Designing a minibinder against a DC1 domain-containing protein

The target was a DC1 domain-containing protein from Lamiales, possibly a single domain of it: MGTSYHHFSHPHPLEIIICNQQTKELSPSSSCPGCNLKPSGVIYSCTICEFLLHKKCFEMPKMITHVGHKGHPFTLLPEPTYATGFFRCDACWGVGNGFSYHCRPCGMDLHLLCAALPLTITHAAHAHKLHLVYGSPYANKNFICDICKAFGQDHWLYRCGSCGFDAHLGCAAAGGV

The starting binder, 63 residues long, was this: MSYEETAIQFRSKESAKRFLKAFYDVTDEEFEEALKEAEENPFDKSLGFKIEDGKLYLKVEEV

This is the structural model for those sequences.
Amino acid sequence: MGTSYHHFSHPHPLEIIICNQQTKELSPSSSCPGCNLKPSGVIYSCTICEFLLHKKCFEMPKMITHVGHKGHPFTLLPEPTYATGFFRCDACWGVGNGFSYHCRPCGMDLHLLCAALPLTITHAAHAHKLHLVYGSPYANKNFICDICKAFGQDHWLYRCGSCGFDAHLGCAAAGGV
Amino acid sequence: MSYEETAIQFRSKESAKRFLKAFYDVTDEEFEEALKEAEENPFDKSLGFKIEDGKLYLKVEEV
Repeated sequence: MGTSYHHFSHPHPLEIIICNQQTKELSPSSSCPGCNLKPSGVIYSCTICEFLLHKKCFEMPKMITHVGHKGHPFTLLPEPTYATGFFRCDACWGVGNGFSYHCRPCGMDLHLLCAALPLTITHAAHAHKLHLVYGSPYANKNFICDICKAFGQDHWLYRCGSCGFDAHLGCAAAGGV
Repeated sequence: MSYEETAIQFRSKESAKRFLKAFYDVTDEEFEEALKEAEENPFDKSLGFKIEDGKLYLKVEEV
């Protein structure tokens, strides 16, 4: 008998499984509601239904403070508060429909993995560390991502201020989570 | 010369430990040593961290 786990977002017990060593069949359309990515590596899988969470998503705290939004805590919500069933992440402006960190007083929403991004990161496209900044530094509020060459807007970005290198969160974090 | 610093501040040492283990492969021993070196009771304050050259440091801050 394996050890049973519980997550507040799901009423059934979960068990740890490792993808590629499991006899339990996972649907090809399965995804983790914490990050909307396909199951991989270590996951917490429901023993009764198709619910699952990546280990990283399972371990995210129910409440956090974030340095980019001081003064109010974020609460982990397993589904959006909006009637549409979607939220827009204020860090990346991407859409989400699963777990989010939500700030009730101000209505700010973050993807779990956007909230988990570090204050500094490195990327092969630039020799210096990139620092997380919480909005475009330009008067017109736009930037050009130096990794993908597409526009960015007044959302968060990774930036080398001394060199003027700017990157989307997803582009700078690519190859990781 | 590696350096990681969290943007998240944790309300409890247990939530910080779970995050560090999952995201950074920190061991229980490494966490407990860092907590001991922080020289404060984190239950009354927020908790952040940095990892510098492979060593974990906990940062205890006012909520």

Every structure and binding outcome here was predicted from models of the target and binder together, and none was measured.

The first design made two swaps in the binder, A to G at position 7 and F to W at position 23. A7, in a loop, had touched the target's H66 and L119 and shared a backbone hydrogen bond with V67. F23, on the first helix, had rested against the target's K56, M60, L113 and A116. The design came out ahead in the prediction and became the baseline. G7 kept only the backbone bond, while W23 retained its neighbours and added a hydrogen bond to the backbone of the target's K56. Tryptophan offers a ring NH that phenylalanine lacks, which may have helped, though either swap could have brought the gain.

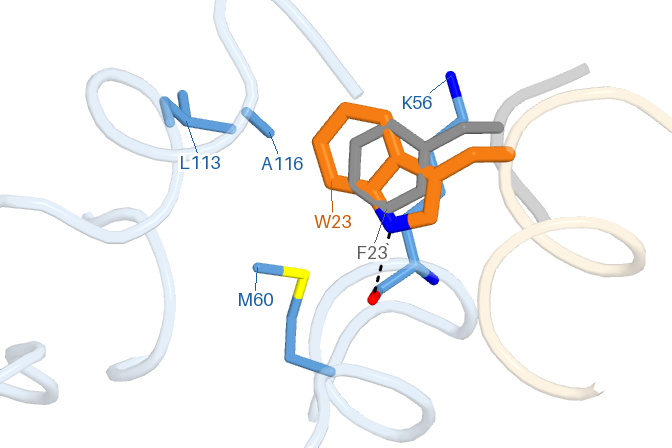
F to W at position 23 beside the target's K56, M60, L113 and A116, with the old side chain gray, the new one orange and target residues blue. Only one of the repeated predictions is pictured each time, with dashes for its possible hydrogen bonds; the text goes by what most predictions agree on, which may be fewer bonds.

Next came G to Y at position 7, Q to E at position 9 and R to Q at position 18. G7 had held the target's V67 by its backbone, Q9 on the first strand had hydrogen-bonded to T65 and touched V67, and R18 on the helix had formed a salt bridge with E59. The predicted effect was strongly negative. The model could not place the binder reliably, so crowding at position 7 and the loss of R18's charge were only suspects.

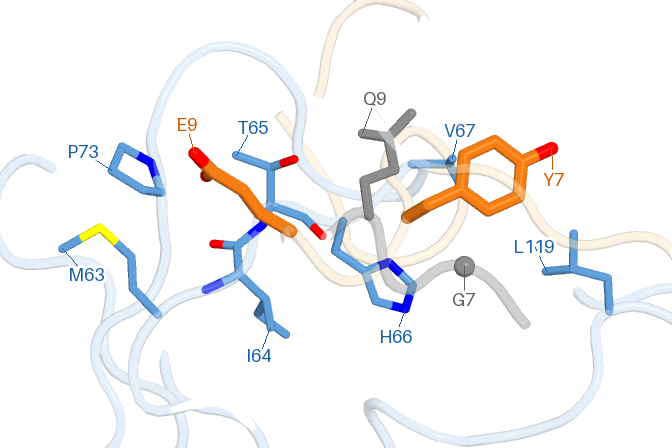
Q to E at position 9 and G to Y at position 7, overlaid on the earlier pose near the target's T65, H66 and V67.

The third design tried T to Y at position 6, where the loop had met the target's A116 and L117, and R to H at position 18, the partner of the target's E59. It underperformed in silico. Y6 lay against L117 and P118, H18 hardly reached E59, and the binder's I8 lost the target's A115 and A116. Histidine, shorter and mostly neutral, was probably a poor substitute in the salt bridge.

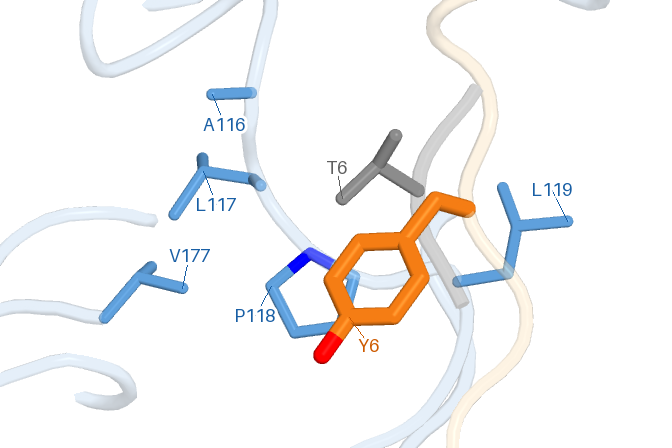
T to Y at position 6 near the target's A116, L117 and P118.

The fourth combined Q to M at position 9, R to Y at position 11 and S to L at position 46. Q9 had contacted the target's T65 and V67, R11 had touched M63, and S46 on the second strand had grazed T65. The result was a predicted gain, and all three swaps entered the baseline. M9 gave up a side-chain hydrogen bond but kept the backbone one, Y11 spread across the target's M63, I64, T65 and P73, and L46 settled against T65. Together they plausibly gave this target strand better nonpolar cover.

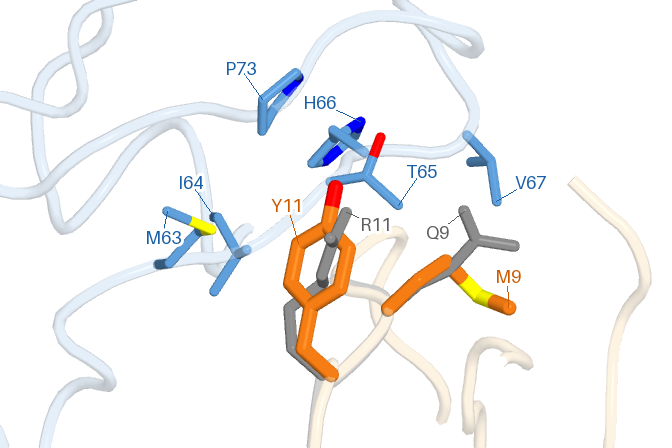
Q to M at position 9 and R to Y at position 11 along the target's M63 to V67 and P73.

Then came E to R at position 5, A to G at position 22 and L to F at position 46. E5 had lain against the target's L119 with a backbone hydrogen bond, A22 on the helix had touched K55 and E59, and L46 had covered T65. This design fell far behind in the prediction. R5 and F46 kept the same contacts, but G22 only brushed the target. Glycine may have cost both packing and helix stability.

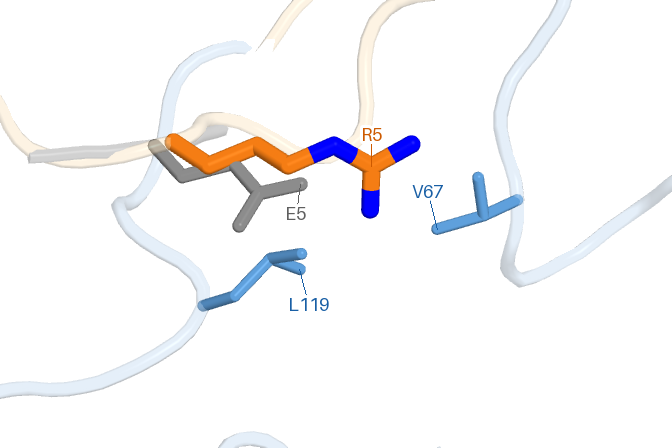
E to R at position 5 near the target's V67 and L119.

The sixth design made I to D at position 8, F to Y at position 10 and R to M at position 18. On the binder's strand, I8 had nestled against the target's I64, A115 and A116, and F10 against P61, while R18 had paired with E59. A large predicted loss followed, with no dependable docking position. Putting a carboxylate among nonpolar side chains is costly and was a likely cause, although the salt bridge was removed too.

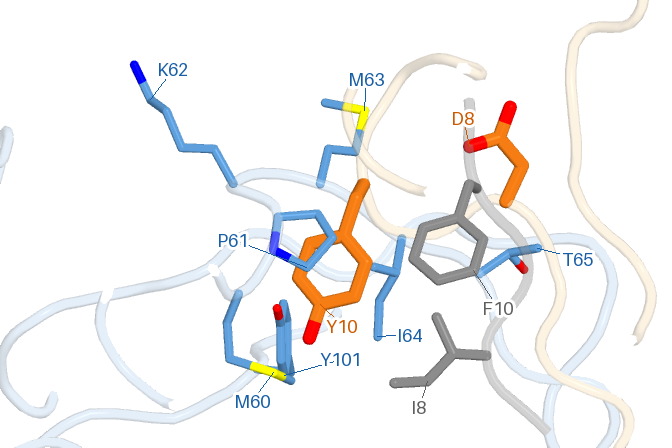
I to D at position 8 and F to Y at position 10, overlaid on the earlier pose near the target's M60, P61 and I64.

The seventh used G to A at position 7, Y to S at position 11 and A to E at position 22. G7 had bonded to the target's V67, Y11 had covered the patch around M63 and P73, and A22 had met K55 and E59. The set was predicted to be very harmful. A7 regained the target's H66 and L119, and E22 formed a salt bridge with K55, but S11 scarcely reached M63. Losing the aromatic cover may have outweighed the new contacts.

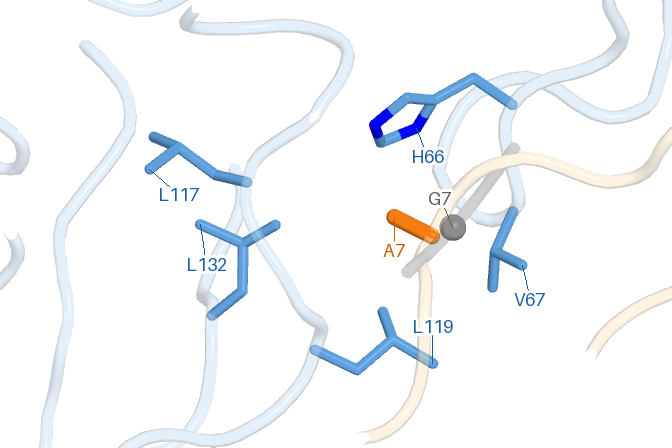
G to A at position 7 near the target's H66, V67 and L119.

Design eight brought E to Y at position 5, G to S at position 7 and I to F at position 8. The old residues had engaged, in turn, the target's L119, its V67 backbone, and the patch of I64, A115 and A116. In silico it underperformed badly. S7 hydrogen-bonded to the target's H66 and the backbone of A115 and L117, and F8 additionally reached P61 and H66. Y5, however, lost the backbone bond to L119. The extra bulk may have pushed the loop out of place.

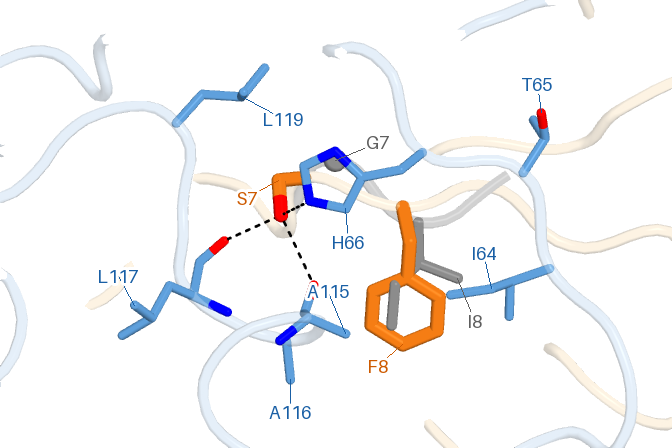
G to S at position 7 and I to F at position 8 near the target's I64, H66, A115 and A116.

The ninth tried Y to F at position 11, F to N at position 19 and A to S at position 22. Y11 had spanned the target's M63, I64, T65 and P73, F19 on the helix had leaned on M60, and A22 had touched K55 and E59. The predicted effect was heavily negative. F11 kept tyrosine's contacts. N19 and S22 both hydrogen-bonded to the target's E59, but N19 left M60 and the binder's R18 lost its salt bridge. Polar groups seemed a poor trade for the helix's nonpolar packing.

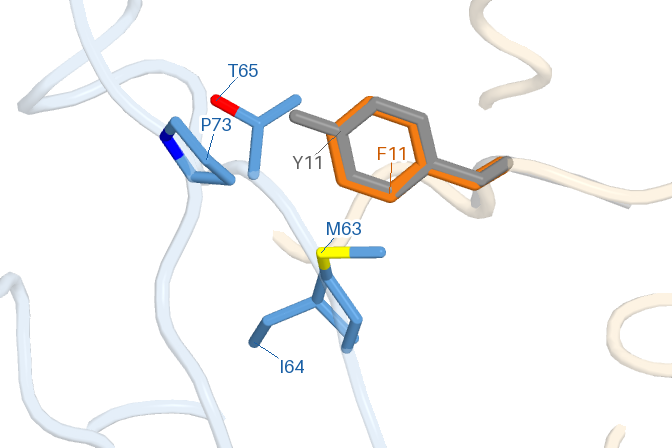
Y to F at position 11 against the target's M63, I64, T65 and P73.

The tenth paired G to L at position 7, beside the target's V67, with A to R at position 22, beside its K55 and E59. It came out far behind in the prediction, and the model found no trustworthy arrangement of the complex. Both swaps enlarged small residues close to the target, so crowding was a reasonable guess.

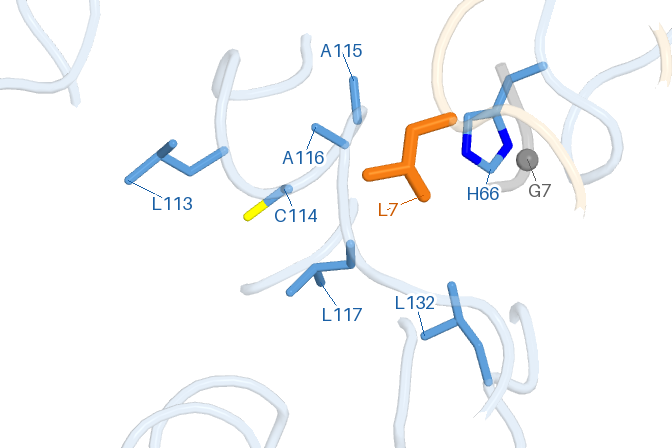
G to L at position 7, overlaid on the earlier pose near the target's H66, A115 and L117.

The eleventh made E to K at position 4 and F to E at position 43, both loop sites without lasting contact with the target. The pair was predicted to be helpful and joined the baseline. Neither new residue held the target either, so contacts did not explain the gain. Longer-range charge effects or a change in the binder's own fold were possibilities.

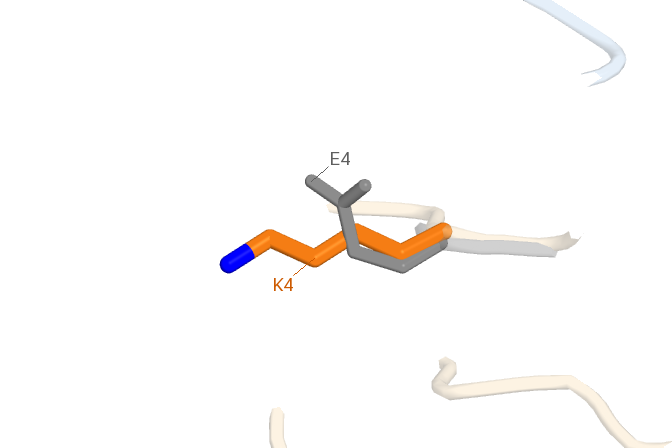
E to K at position 4, with no target residue close enough to draw.

Next were E to F at position 5, T to E at position 6 and A to Q at position 22. E5 had held the target's L119, T6 had touched A116, and A22 had faced K55 and E59. This gave a predicted loss. F5 slipped away from L119, E6 took over a hydrogen bond to that residue's backbone, and Q22 added the target's K56. The binder's I8 lost A115 and A116, suggesting that the shifted loop had loosened the neighbouring strand.

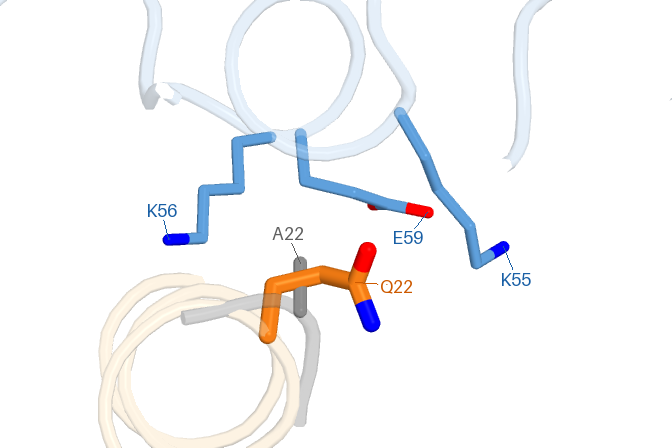
A to Q at position 22 near the target's K55, K56 and E59.

Design thirteen had F to Y at position 10, which had rested on the target's P61, and R to L at position 18, which had paired with its E59. It came out behind in the prediction. Both new residues touched the same partners, but leucine could form no salt bridge. That was the simplest explanation, though tyrosine's hydroxyl could not be excluded.

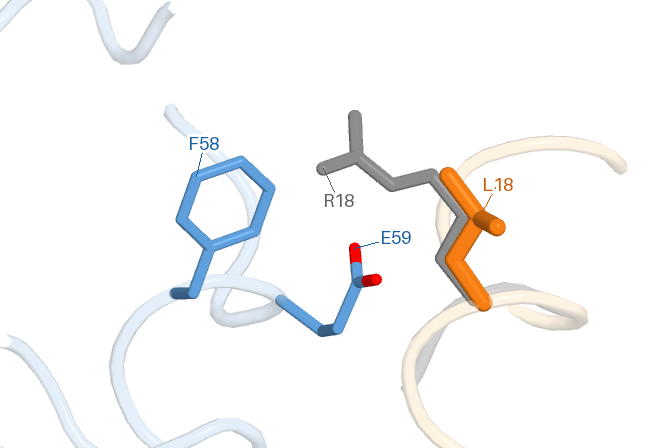
R to L at position 18 near the target's F58 and E59.

The fourteenth tried Y to K at position 3, which had only skimmed the target's T120, and G to E at position 7, the backbone partner of its V67. The predicted loss was large. K3 stayed peripheral, while E7 reached the target's H66 and L119 and hydrogen-bonded to Y134. Partly burying a charge there may have cost more than the bond returned.

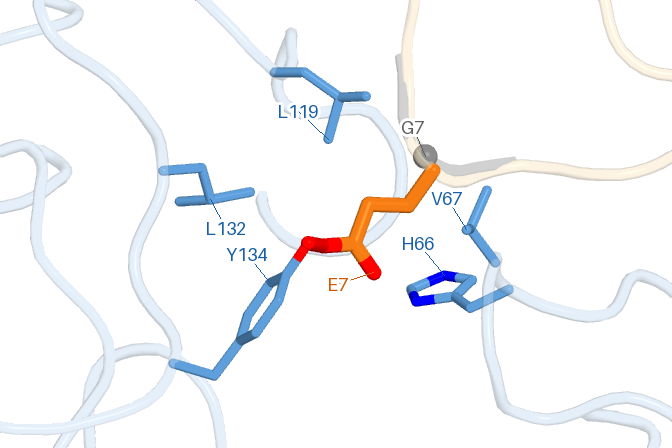
G to E at position 7 near the target's H66, L119 and Y134.

Then came G to W at position 7 and I to Y at position 8, where glycine had bonded to the target's V67 and isoleucine had fitted against I64, A115 and A116. The combination was predicted to be severely harmful. No reliable complex emerged, perhaps because adjacent large rings could not be accommodated together.

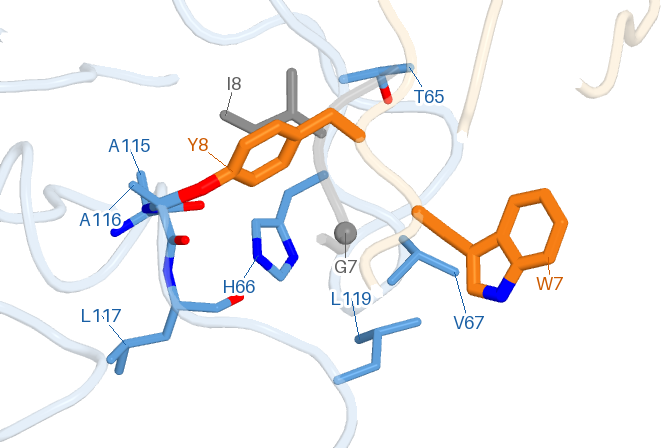
G to W at position 7 and I to Y at position 8 near the target's H66, V67, A115 and A116.

The sixteenth used E to Q at position 5, next to the target's L119, and A to L at position 22, next to its K55 and E59. The predicted effect was negative. Q5 preserved the old contacts and L22 added the target's K56, but the binder's W23 lost its hydrogen bond and its contact with L113. Leucine may have propped the helix away from the surface.

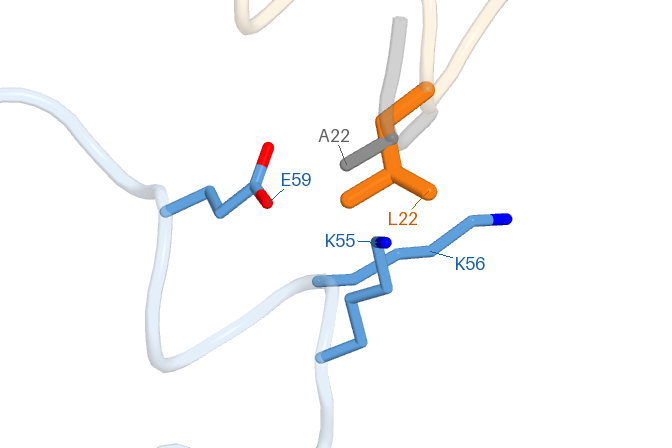
A to L at position 22 near the target's K55, K56 and E59.

The seventeenth paired E to Y at position 5 with G to W at position 7, which had made backbone bonds to the target's L119 and V67 respectively. It underperformed by a wide margin in silico. W7 reached deep among the target's H66, L110, A115, L119, Y134 and W156. Yet Y5 nearly left L119, the binder's T6 lost A116, and its I8 lost A115 and A116. The ring apparently found room at its neighbours' expense, though Y5 may have shared the blame.

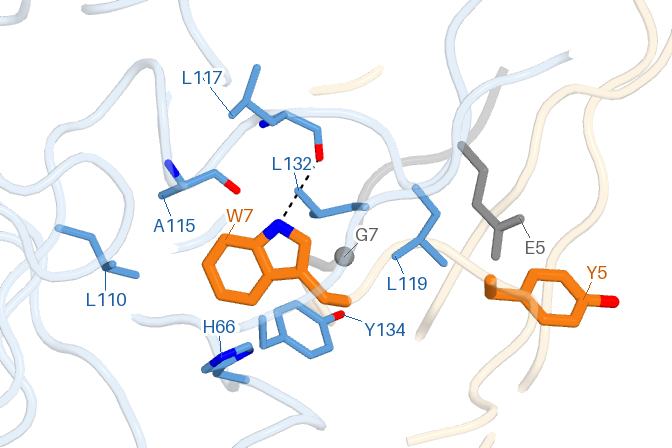
G to W at position 7 and E to Y at position 5 near the target's H66, L110, L119 and Y134.

The best design overall was the eleventh, which carried K4, G7, M9, Y11, W23, E43 and L46. It had a confidently modelled interface and came out far ahead of the start in the prediction.

Its sequence was: MSYKETGIMFYSKESAKRFLKAWYDVTDEEFEEALKEAEENPEDKLLGFKIEDGKLYLKVEEV

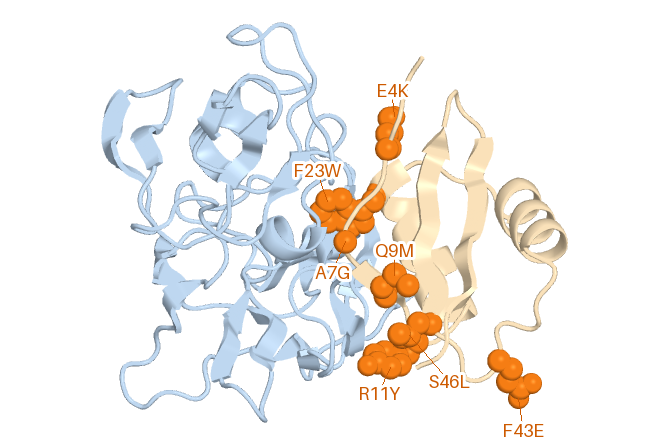
The final complex, with the target pale blue, the binder pale orange and side chains that differ from the start as orange spheres.

So what did this target want? Because swaps always came in groups, each preference remained an inference. The predictions favored a binder loop and strand held by backbone hydrogen bonds from positions 5, 7 and 9 to the target's L119, V67 and T65. They favored glycine at 7, isoleucine at 8 against the target's I64, A115 and A116, and phenylalanine at 10 on its P61. Around the target's T65, they favored nonpolar M9 and L46 and an aromatic ring at 11. On the binder's helix, they favored R18 opposite the target's E59, F19 against its M60, a small alanine at 22, and W23 packing on M60, L113 and A116 while bonding to the backbone of K56.

The predictions disfavored designs with an aromatic ring at binder position 5, any of the larger residues tried at 7, bulk or charge at 8, a lost positive charge at 18, a polar residue at 19, or a replacement for alanine at 22. New contacts often appeared in designs with a predicted loss, so the models favored adding them only where the existing packing and backbone bonds stayed in place.